The target is an esterase from Sharpea: METIKNRQCFIHGKKQAKYLLIQPIDEHDLDAMEEEIETINKTTSDYLLVGILVNDWQRELSPWYMPALFGNEDFQGGADVFYQEVKEVVEEIKVLYDMHDAHVIIGGYSLAGLFALYAGYQDAYDGIVGASPSVWFKDFLSYTQTHPIKTQYVYLSLGDKEEKARNKTMASVGDCLRTYEAYLREHTHCILEMNPGNHFKDTGIRVGKGFSWIIKSLDHA

The starting design is a 65-residue minibinder: MPDFEDLLKQGRTALYMMVKSFGFKVDEDKVFERIKKALKEVDSDDEDLVAFKVEDILKEALKEQ

Modelled complex:
């Protein structure tokens, strides 16, 4: 872990790389990052992966306030503040690693996947990865219908058992994501990949596949 | 047959993601010990079974607080 602009960051890869991969992460799963890296390496080693540690998951990754789904902690809508910090980290990384010309791709899993999609409406990126993204988040789809996305390559994925969740909001994720993909196909180069398993399976591999798809798409563009 | 360490990995991942993404505020160490006990009796590859056990234990733990 290194400190960049007051954020703790996991950094893996090469200086002067062609691809800068940005991902909000939590502290619980370095093993998921290892499988993610192995998955990306099957496509290229010409990247720098920067995992930005999130300090308050519910606050920093949610675009606006929403009551808790199951538990006792609400989503506090701090994503605009965290996104400004992400931009500062990205600009500092470009200086430190000599990557001003790199393609910048933002990705994440679950609520971090929602955040990555939200970032694609704030500024232009070369690609966005939303792996099993929390697109059930209240009013997110309405937001996307009234705001133009600024990113042209969007990777979406979902586990094929996620729609069988016992919680009705979680089970709606498939309908939400298919609706969103249908919209994105009219405005971007977008896919939706279905993965075997539930929400908790192979999370690092799933994000890695997303980054790999964006990289391959950019190489053939 | 999944080995017990694979079941524990699935259970720990589900616990962390449910706590953070679904907004549970509980004693995670105490909850995980209950999950380990429950998973010792699992004789199935069904990942949904692991996730459902974790969810049920979390809901139960929240009610006890």
């Amino acid at each position: 872990m290194e400190t960049i602009k007051n954020r703790q960051c996991f950094i893996h890869g090469k200086k002067q790389a062609k691809y800068l991969l940005i991902q909000p992460i939590d502290e619980h799963d370095l093993d998921a990052m290892e499988e993610e890296i192995e998955t990306i390496n099957k496509t290229t080693s010409d990247y720098l992966l920067v995992g930005i540690l999130v300090n308050d998951w519910q606050r920093e990754l949610s675009p606006w306030y929403m009551p808790a789904l199951f538990g006792n902690e609400d989503f506090q809508g701090g994503a605009d503040v965290f996104y400004q910090e992400v931009k500062e980290v990205v600009e500092e990384i470009k200086v430190l690693y000599d990557m001003h010309d790199a393609h910048v791709i933002i990705g994440g899993y679950s609520l971090a996947g929602l955040f990555a999609l939200y970032a694609g409406y704030q500024d232009a990126y070369d690609g966005i990865v939303g792996a099993s993204p929390s697109v059930w988040f209240k009013d997110f789809l309405s937001y996307t219908q009234t705001h133009p996305i600024k990113t042209q390559y969007v990777y979406l994925s979902l586990g094929d058992k996620e729609e069988k969740a016992r919680n009705k909001t979680m089970a709606s994720v498939g309908d939400c994501l298919r609706t969103y993909e249908a919209y994105l196909r009219e405005h971007t180069h977008c896919i939706l990949e279905m993965n075997p398993g539930n929400h908790f399976k192979d999370t690092g591999i799933r994000v890695g596949k997303g980054f790999s798809w964006i990289i391959k798409s950019l190489d053939h563009a | 047959m999944p080995d017990f360490e694979d079941l524990l990995k699935q259970g720990r991942t589900a616990l962390y993601m449910m706590v953070k993404s679904f907004g549970f505020k509980v004693d995670e160490d105490k909850v995980f010990e209950r999950i380990k006990k429950a998973l010792k009796e699992v004789d199935s590859d069904d990942e949904d079974l692991v996730a459902f056990k974790v969810e049920d234990i979390l809901k139960e733990a929240l009610k006890e607080q």

The binder's first helix lies against target F200 and reaches D26, H28 and W57. The loop that follows hydrogen-bonds to the target backbone at N72 and E73, while helix 3 brings acidic side chains to target R166 and K201. All structures and outcomes here are computed predictions, not laboratory measurements.

Each candidate is compared with the parent sequence, the best design up to that point. Changes always refer to binder residues.

What does M18E/F52D/E55W/D56Q do? M18 in helix 1 touches target F200. In helix 3, F52 rests against target R166, E55 and D56 form salt bridges with that arginine, and E55 also touches target F70.

Result: Predicted affinity decreases, so the parent sequence stays. D52 now pairs with R166, but W55 only lies against F70 and R166, and Q56 makes no lasting contact. E18 puts a charge beside the F200 ring. That mismatch or the loss of the original salt bridges could be responsible, but the changes cannot be judged separately.

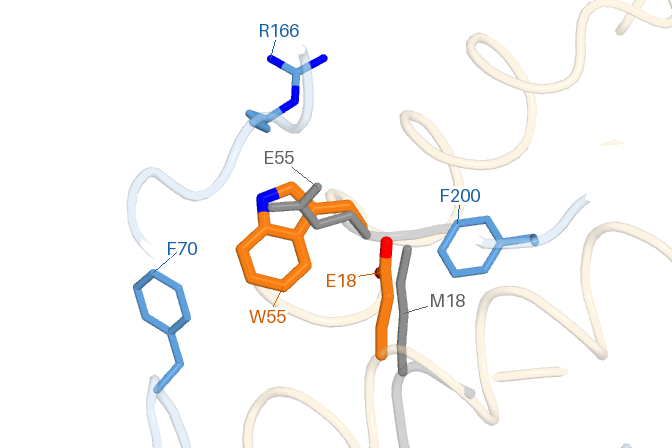
E55W and M18E are shown near target F70, R166 and F200, with old side chains gray, new ones orange and target residues blue. Dashes in these pictures mark polar contacts in a single prediction; the text counts only contacts that most of the models share.

How does E47D fare? E47 in helix 3 touches target G197, hydrogen-bonds with N198 and forms a salt bridge with K201.

Result: Predicted affinity is about the same, and E47 stays. The shorter acid keeps a backbone hydrogen bond to N198 and pairs with target K161 instead of K201, so one lysine may substitute for the other.

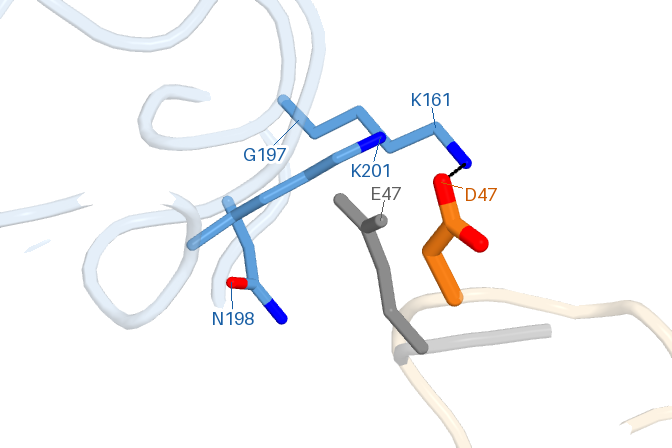
E47D is shown with target K161, G197, N198 and K201.

What follows from Y16L? Y16 in helix 1 leans on target H28.

Result: There is little change in predicted affinity, and Y16 is retained. Leucine still touches H28, as binder T13 now does too. This contact does not appear to need an aromatic ring.

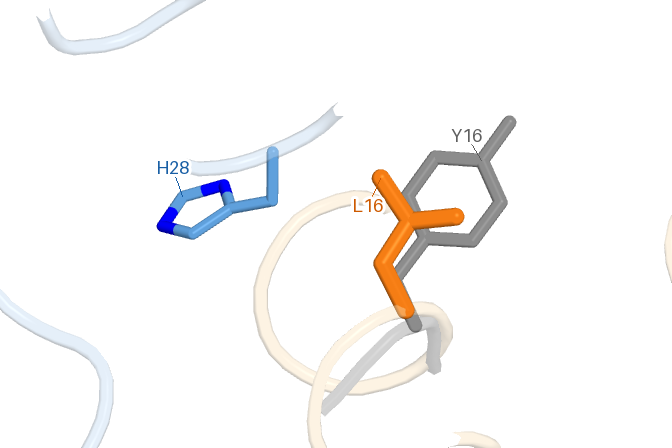
Y16L is shown beside target H28.

Does K20R make a difference? K20 in helix 1 lies against target D26 and W57, forming a salt bridge with D26.

Result: Predicted affinity holds level, so K20 stays. Arginine preserves those contacts and adds a salt bridge to target D29. The extra pairing may only repay the cost of taking its charges away from water.

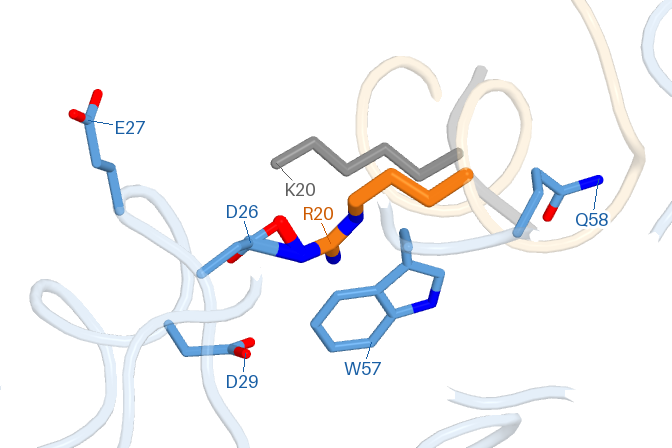
K20R is shown with target D26, D29 and W57.

What about K9R? K9 in helix 1 has no stable contact with the target.

Result: The change leaves predicted affinity much as it was and is not kept. Arginine finds no steady partner either, which probably explains why exchanging these positive residues matters little.

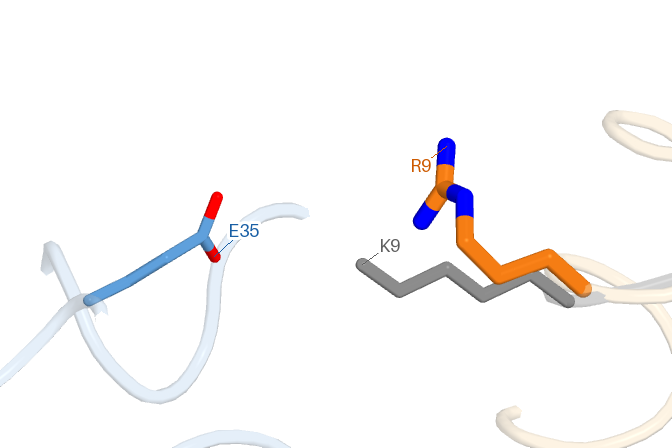
K9R is shown with target E35.

How does the interface respond to M17W? M17 in helix 1 sits against target Y109 and F200.

Result: Predicted affinity hardly moves, and the parent sequence stands. Tryptophan keeps both partners and also reaches target W57, S110 and T203. Fitting in the bulky ring may cost as much as its wider contact provides.

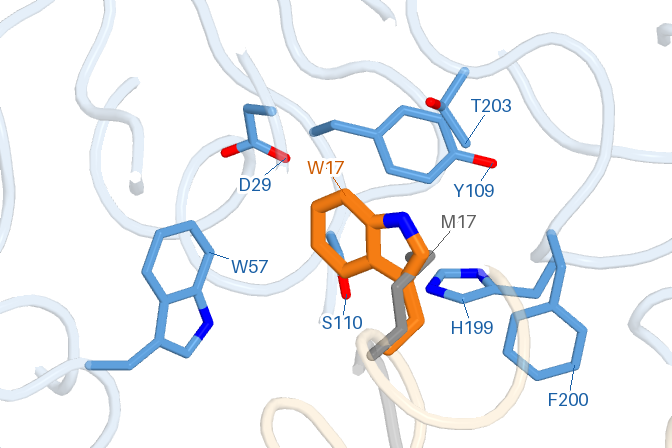
M17W is shown among target W57, Y109, S110, F200 and T203.

What happens with Y16Q? It replaces the helix 1 tyrosine that touches target H28 with a flexible amide.

Result: Predicted affinity is essentially unchanged, so Y16 remains. Glutamine touches H28 and hydrogen-bonds to it. With tyrosine, leucine and glutamine performing alike, this position seems tolerant.

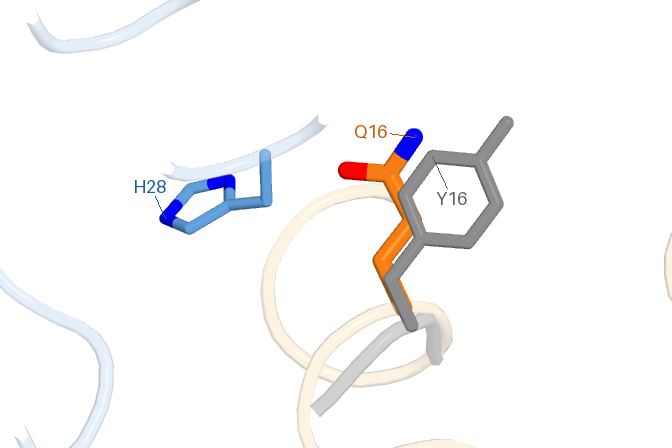
Y16Q is shown next to target H28.

What is the effect of M17V? The methionine against target Y109 and F200 becomes a short, branched residue.

Result: Predicted affinity increases, and M17V enters the parent sequence. V17 touches only F200, while binder F22 gains contact with target H199. Since tryptophan's longer reach brings no gain, a compact side chain may help by letting the neighboring residues settle against the target.

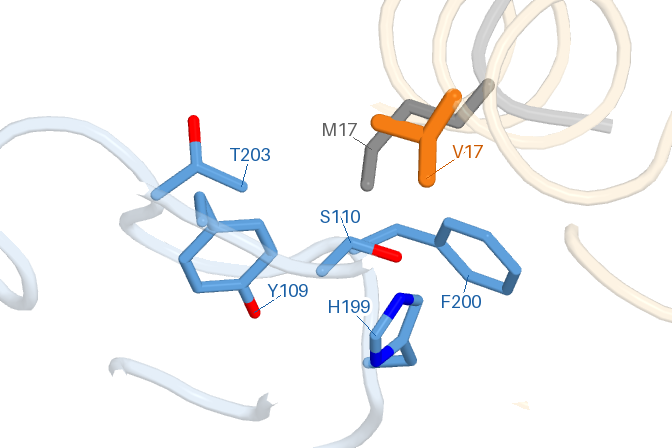
M17V is shown with target Y109, H199 and F200.

How does A14R compare? A14, a helical turn from V17, places its methyl group against target F200.

Result: Predicted affinity decreases sharply, and the change is dropped. Arginine still touches F200, but binder T13 loses that ring and K20 loses its contact and salt bridge with target D26. New contacts from Y16 to D26 and from S21 to target W57 suggest that the long, charged side chain shifts the helix.

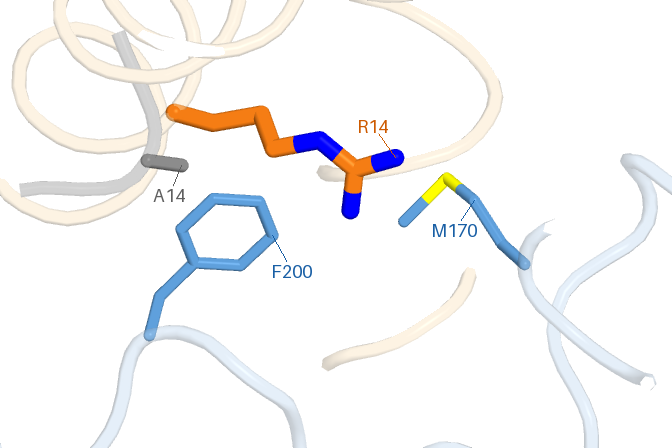
A14R is shown near target M170 and F200.

What does L62I do? L62, near the end of helix 3, rests on target G71 and N72.

Result: The candidate increases predicted affinity and becomes the parent sequence. Isoleucine touches the same residues. Elsewhere, binder S21 gains a hydrogen bond to the backbone of target L111, and F22 loses its backbone hydrogen bond with G71. These contacts do not clearly explain the gain.

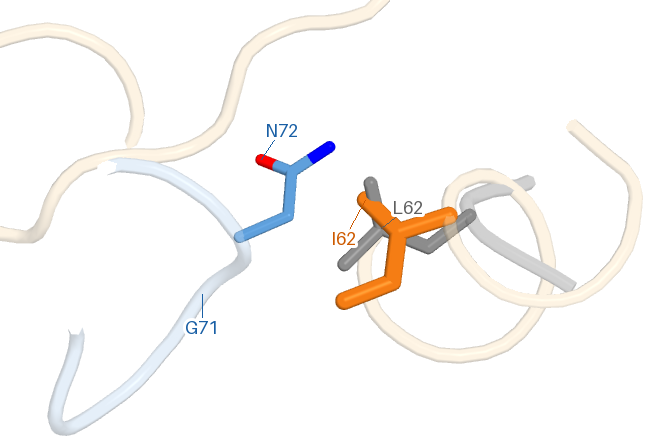
L62I is shown against target G71 and N72.

Does L8V matter? L8 lies early in helix 1 and makes no persistent target contact.

Result: Predicted affinity stays about level, and L8 is kept. Valine also sits clear of the target, so the interface probably feels little effect.

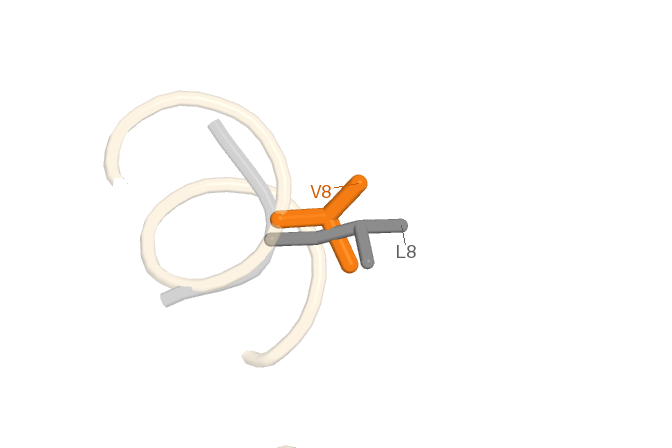
L8V is shown with no target residue near enough to draw.

What comes of A14V/L15F/F22M/K37E? In helix 1, A14 touches target F200, and F22 touches target F70, M170, H199 and F200. Neither L15 in that helix nor K37 in helix 2 has a steady target partner.

Result: Together they increase predicted affinity, and all four are carried forward. V14 stays on F200, M22 keeps only F70 and M170, and F15 and E37 remain without stable contacts. Binder S21 gains contact with target L111, while K20 loses a salt bridge to target D29 and K59 approaches the like-charged target R166. A better nonpolar fit at 14 or 22 is plausible, but no single change can be credited.

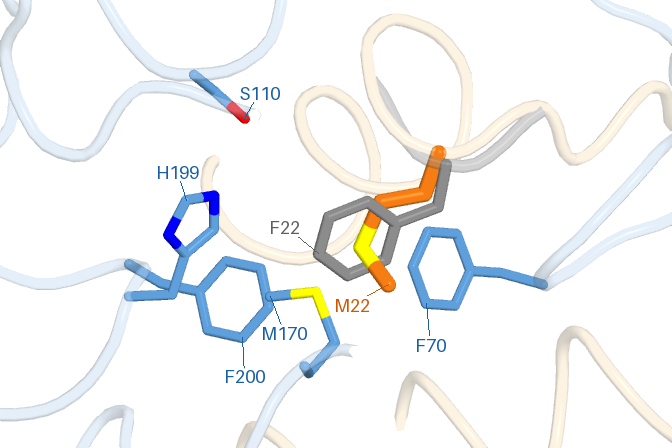
F22M is shown with target F70, M170, H199 and F200.

How does S21D fare? S21 in helix 1 hydrogen-bonds to target S110 and the backbone of L111, and also nestles against L111.

Result: A decrease in predicted affinity leaves S21 in place. Aspartate keeps the L111 hydrogen bond and gains one to target W57, but touches S110 without bonding to it. Binder K20 and M22 also gain contacts. Burying a negative charge without a positive partner may outweigh these additions.

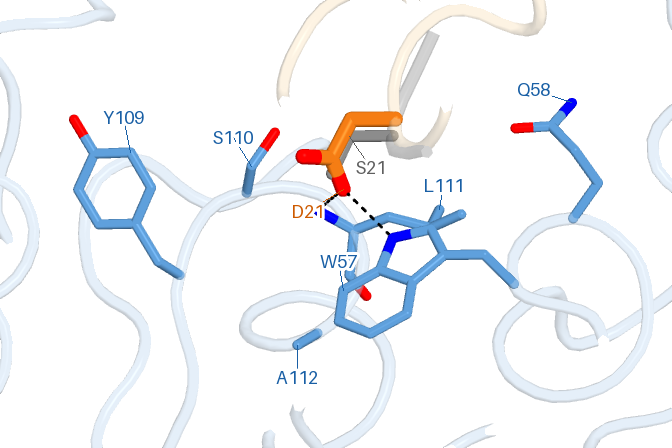
S21D is shown among target W57, S110 and L111.

What does K20R do in the current parent sequence? K20 touches target W57, pairs with D26 and now hydrogen-bonds through its backbone to target Q58.

Result: Predicted affinity again shows no real change, so lysine stays. Arginine retains the D26 and W57 contacts but not the Q58 bond. Either long, positive side chain seems to serve.

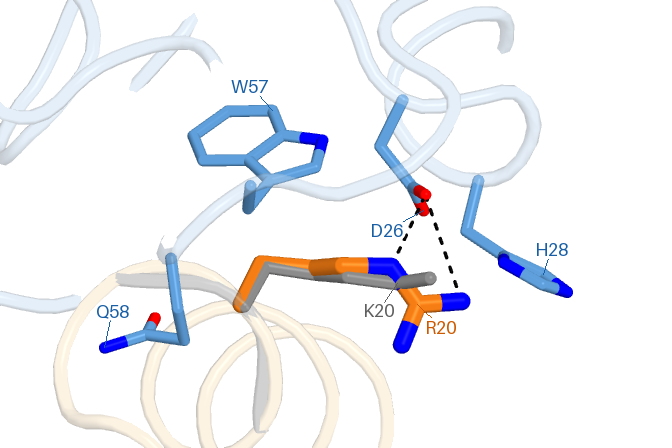
K20R is shown with target D26, W57 and Q58.

What happens with S21A? It removes the hydroxyl from the serine that hydrogen-bonds to target S110 and L111.

Result: Predicted affinity is about the same, and S21 is retained. Alanine gives up those bonds and rests against target W57. The bonds therefore seem dispensable, and aspartate's penalty more likely reflects its charge or size.

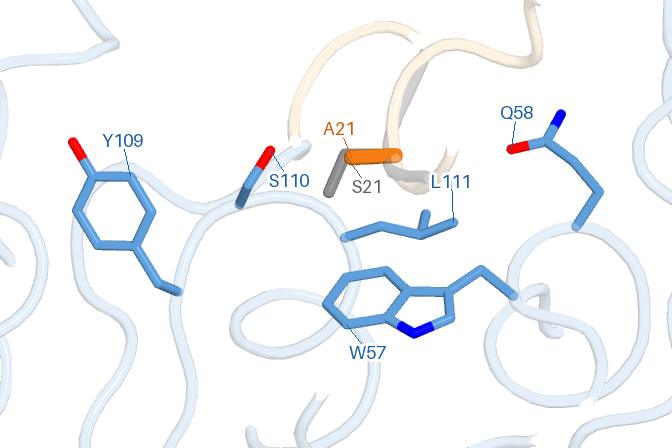
S21A is shown near target W57, S110 and L111.

The best design carries A14V/L15F/M17V/F22M/K37E/L62I. Its interface is modelled with confidence, and its predicted affinity shows a large increase over the start.

Its sequence is: MPDFEDLLKQGRTVFYVMVKSMGFKVDEDKVFERIKEALKEVDSDDEDLVAFKVEDILKEAIKEQ

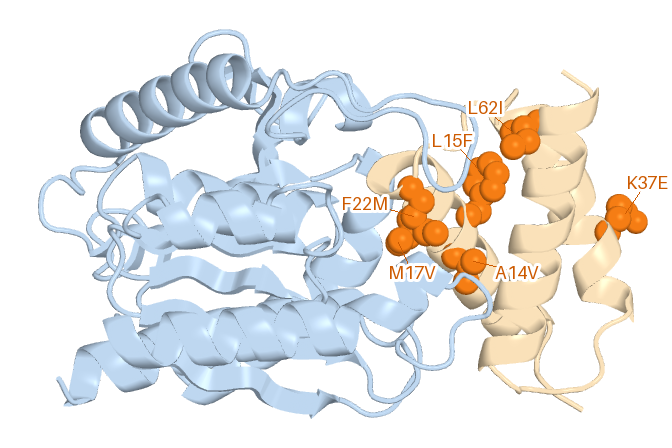
The whole final complex is shown with the target pale blue, the binder pale orange and side chains that differ from the start as orange spheres.

What does this target want from a binder? The predictions favor an uncharged, largely nonpolar patch around target F200, supplied by binder T13, V14, V17, M18 and A51. Compact valine is preferred at 17, and isoleucine is preferred to leucine at 62, against target G71 and N72. V14 and M22, the latter against target F70 and M170, are supported only as part of a combined change.

Around this patch, the favored design has a positive residue at 20 for target D26, an acid at 47 for target K161 or K201, and acids at 55 and 56 for target R166. Binder G23 pairs with the target backbone at N72 and E73, though no candidate tests it. Position 21 suits a small, neutral residue, while 16 accepts varied chemistry.

The predictions argue against a long, charged side chain at 14, an acid at 21, and combining an acid at 18 with a reworking of the residues around target R166. They favor side chains whose size and charge suit their surroundings over those that merely add contacts.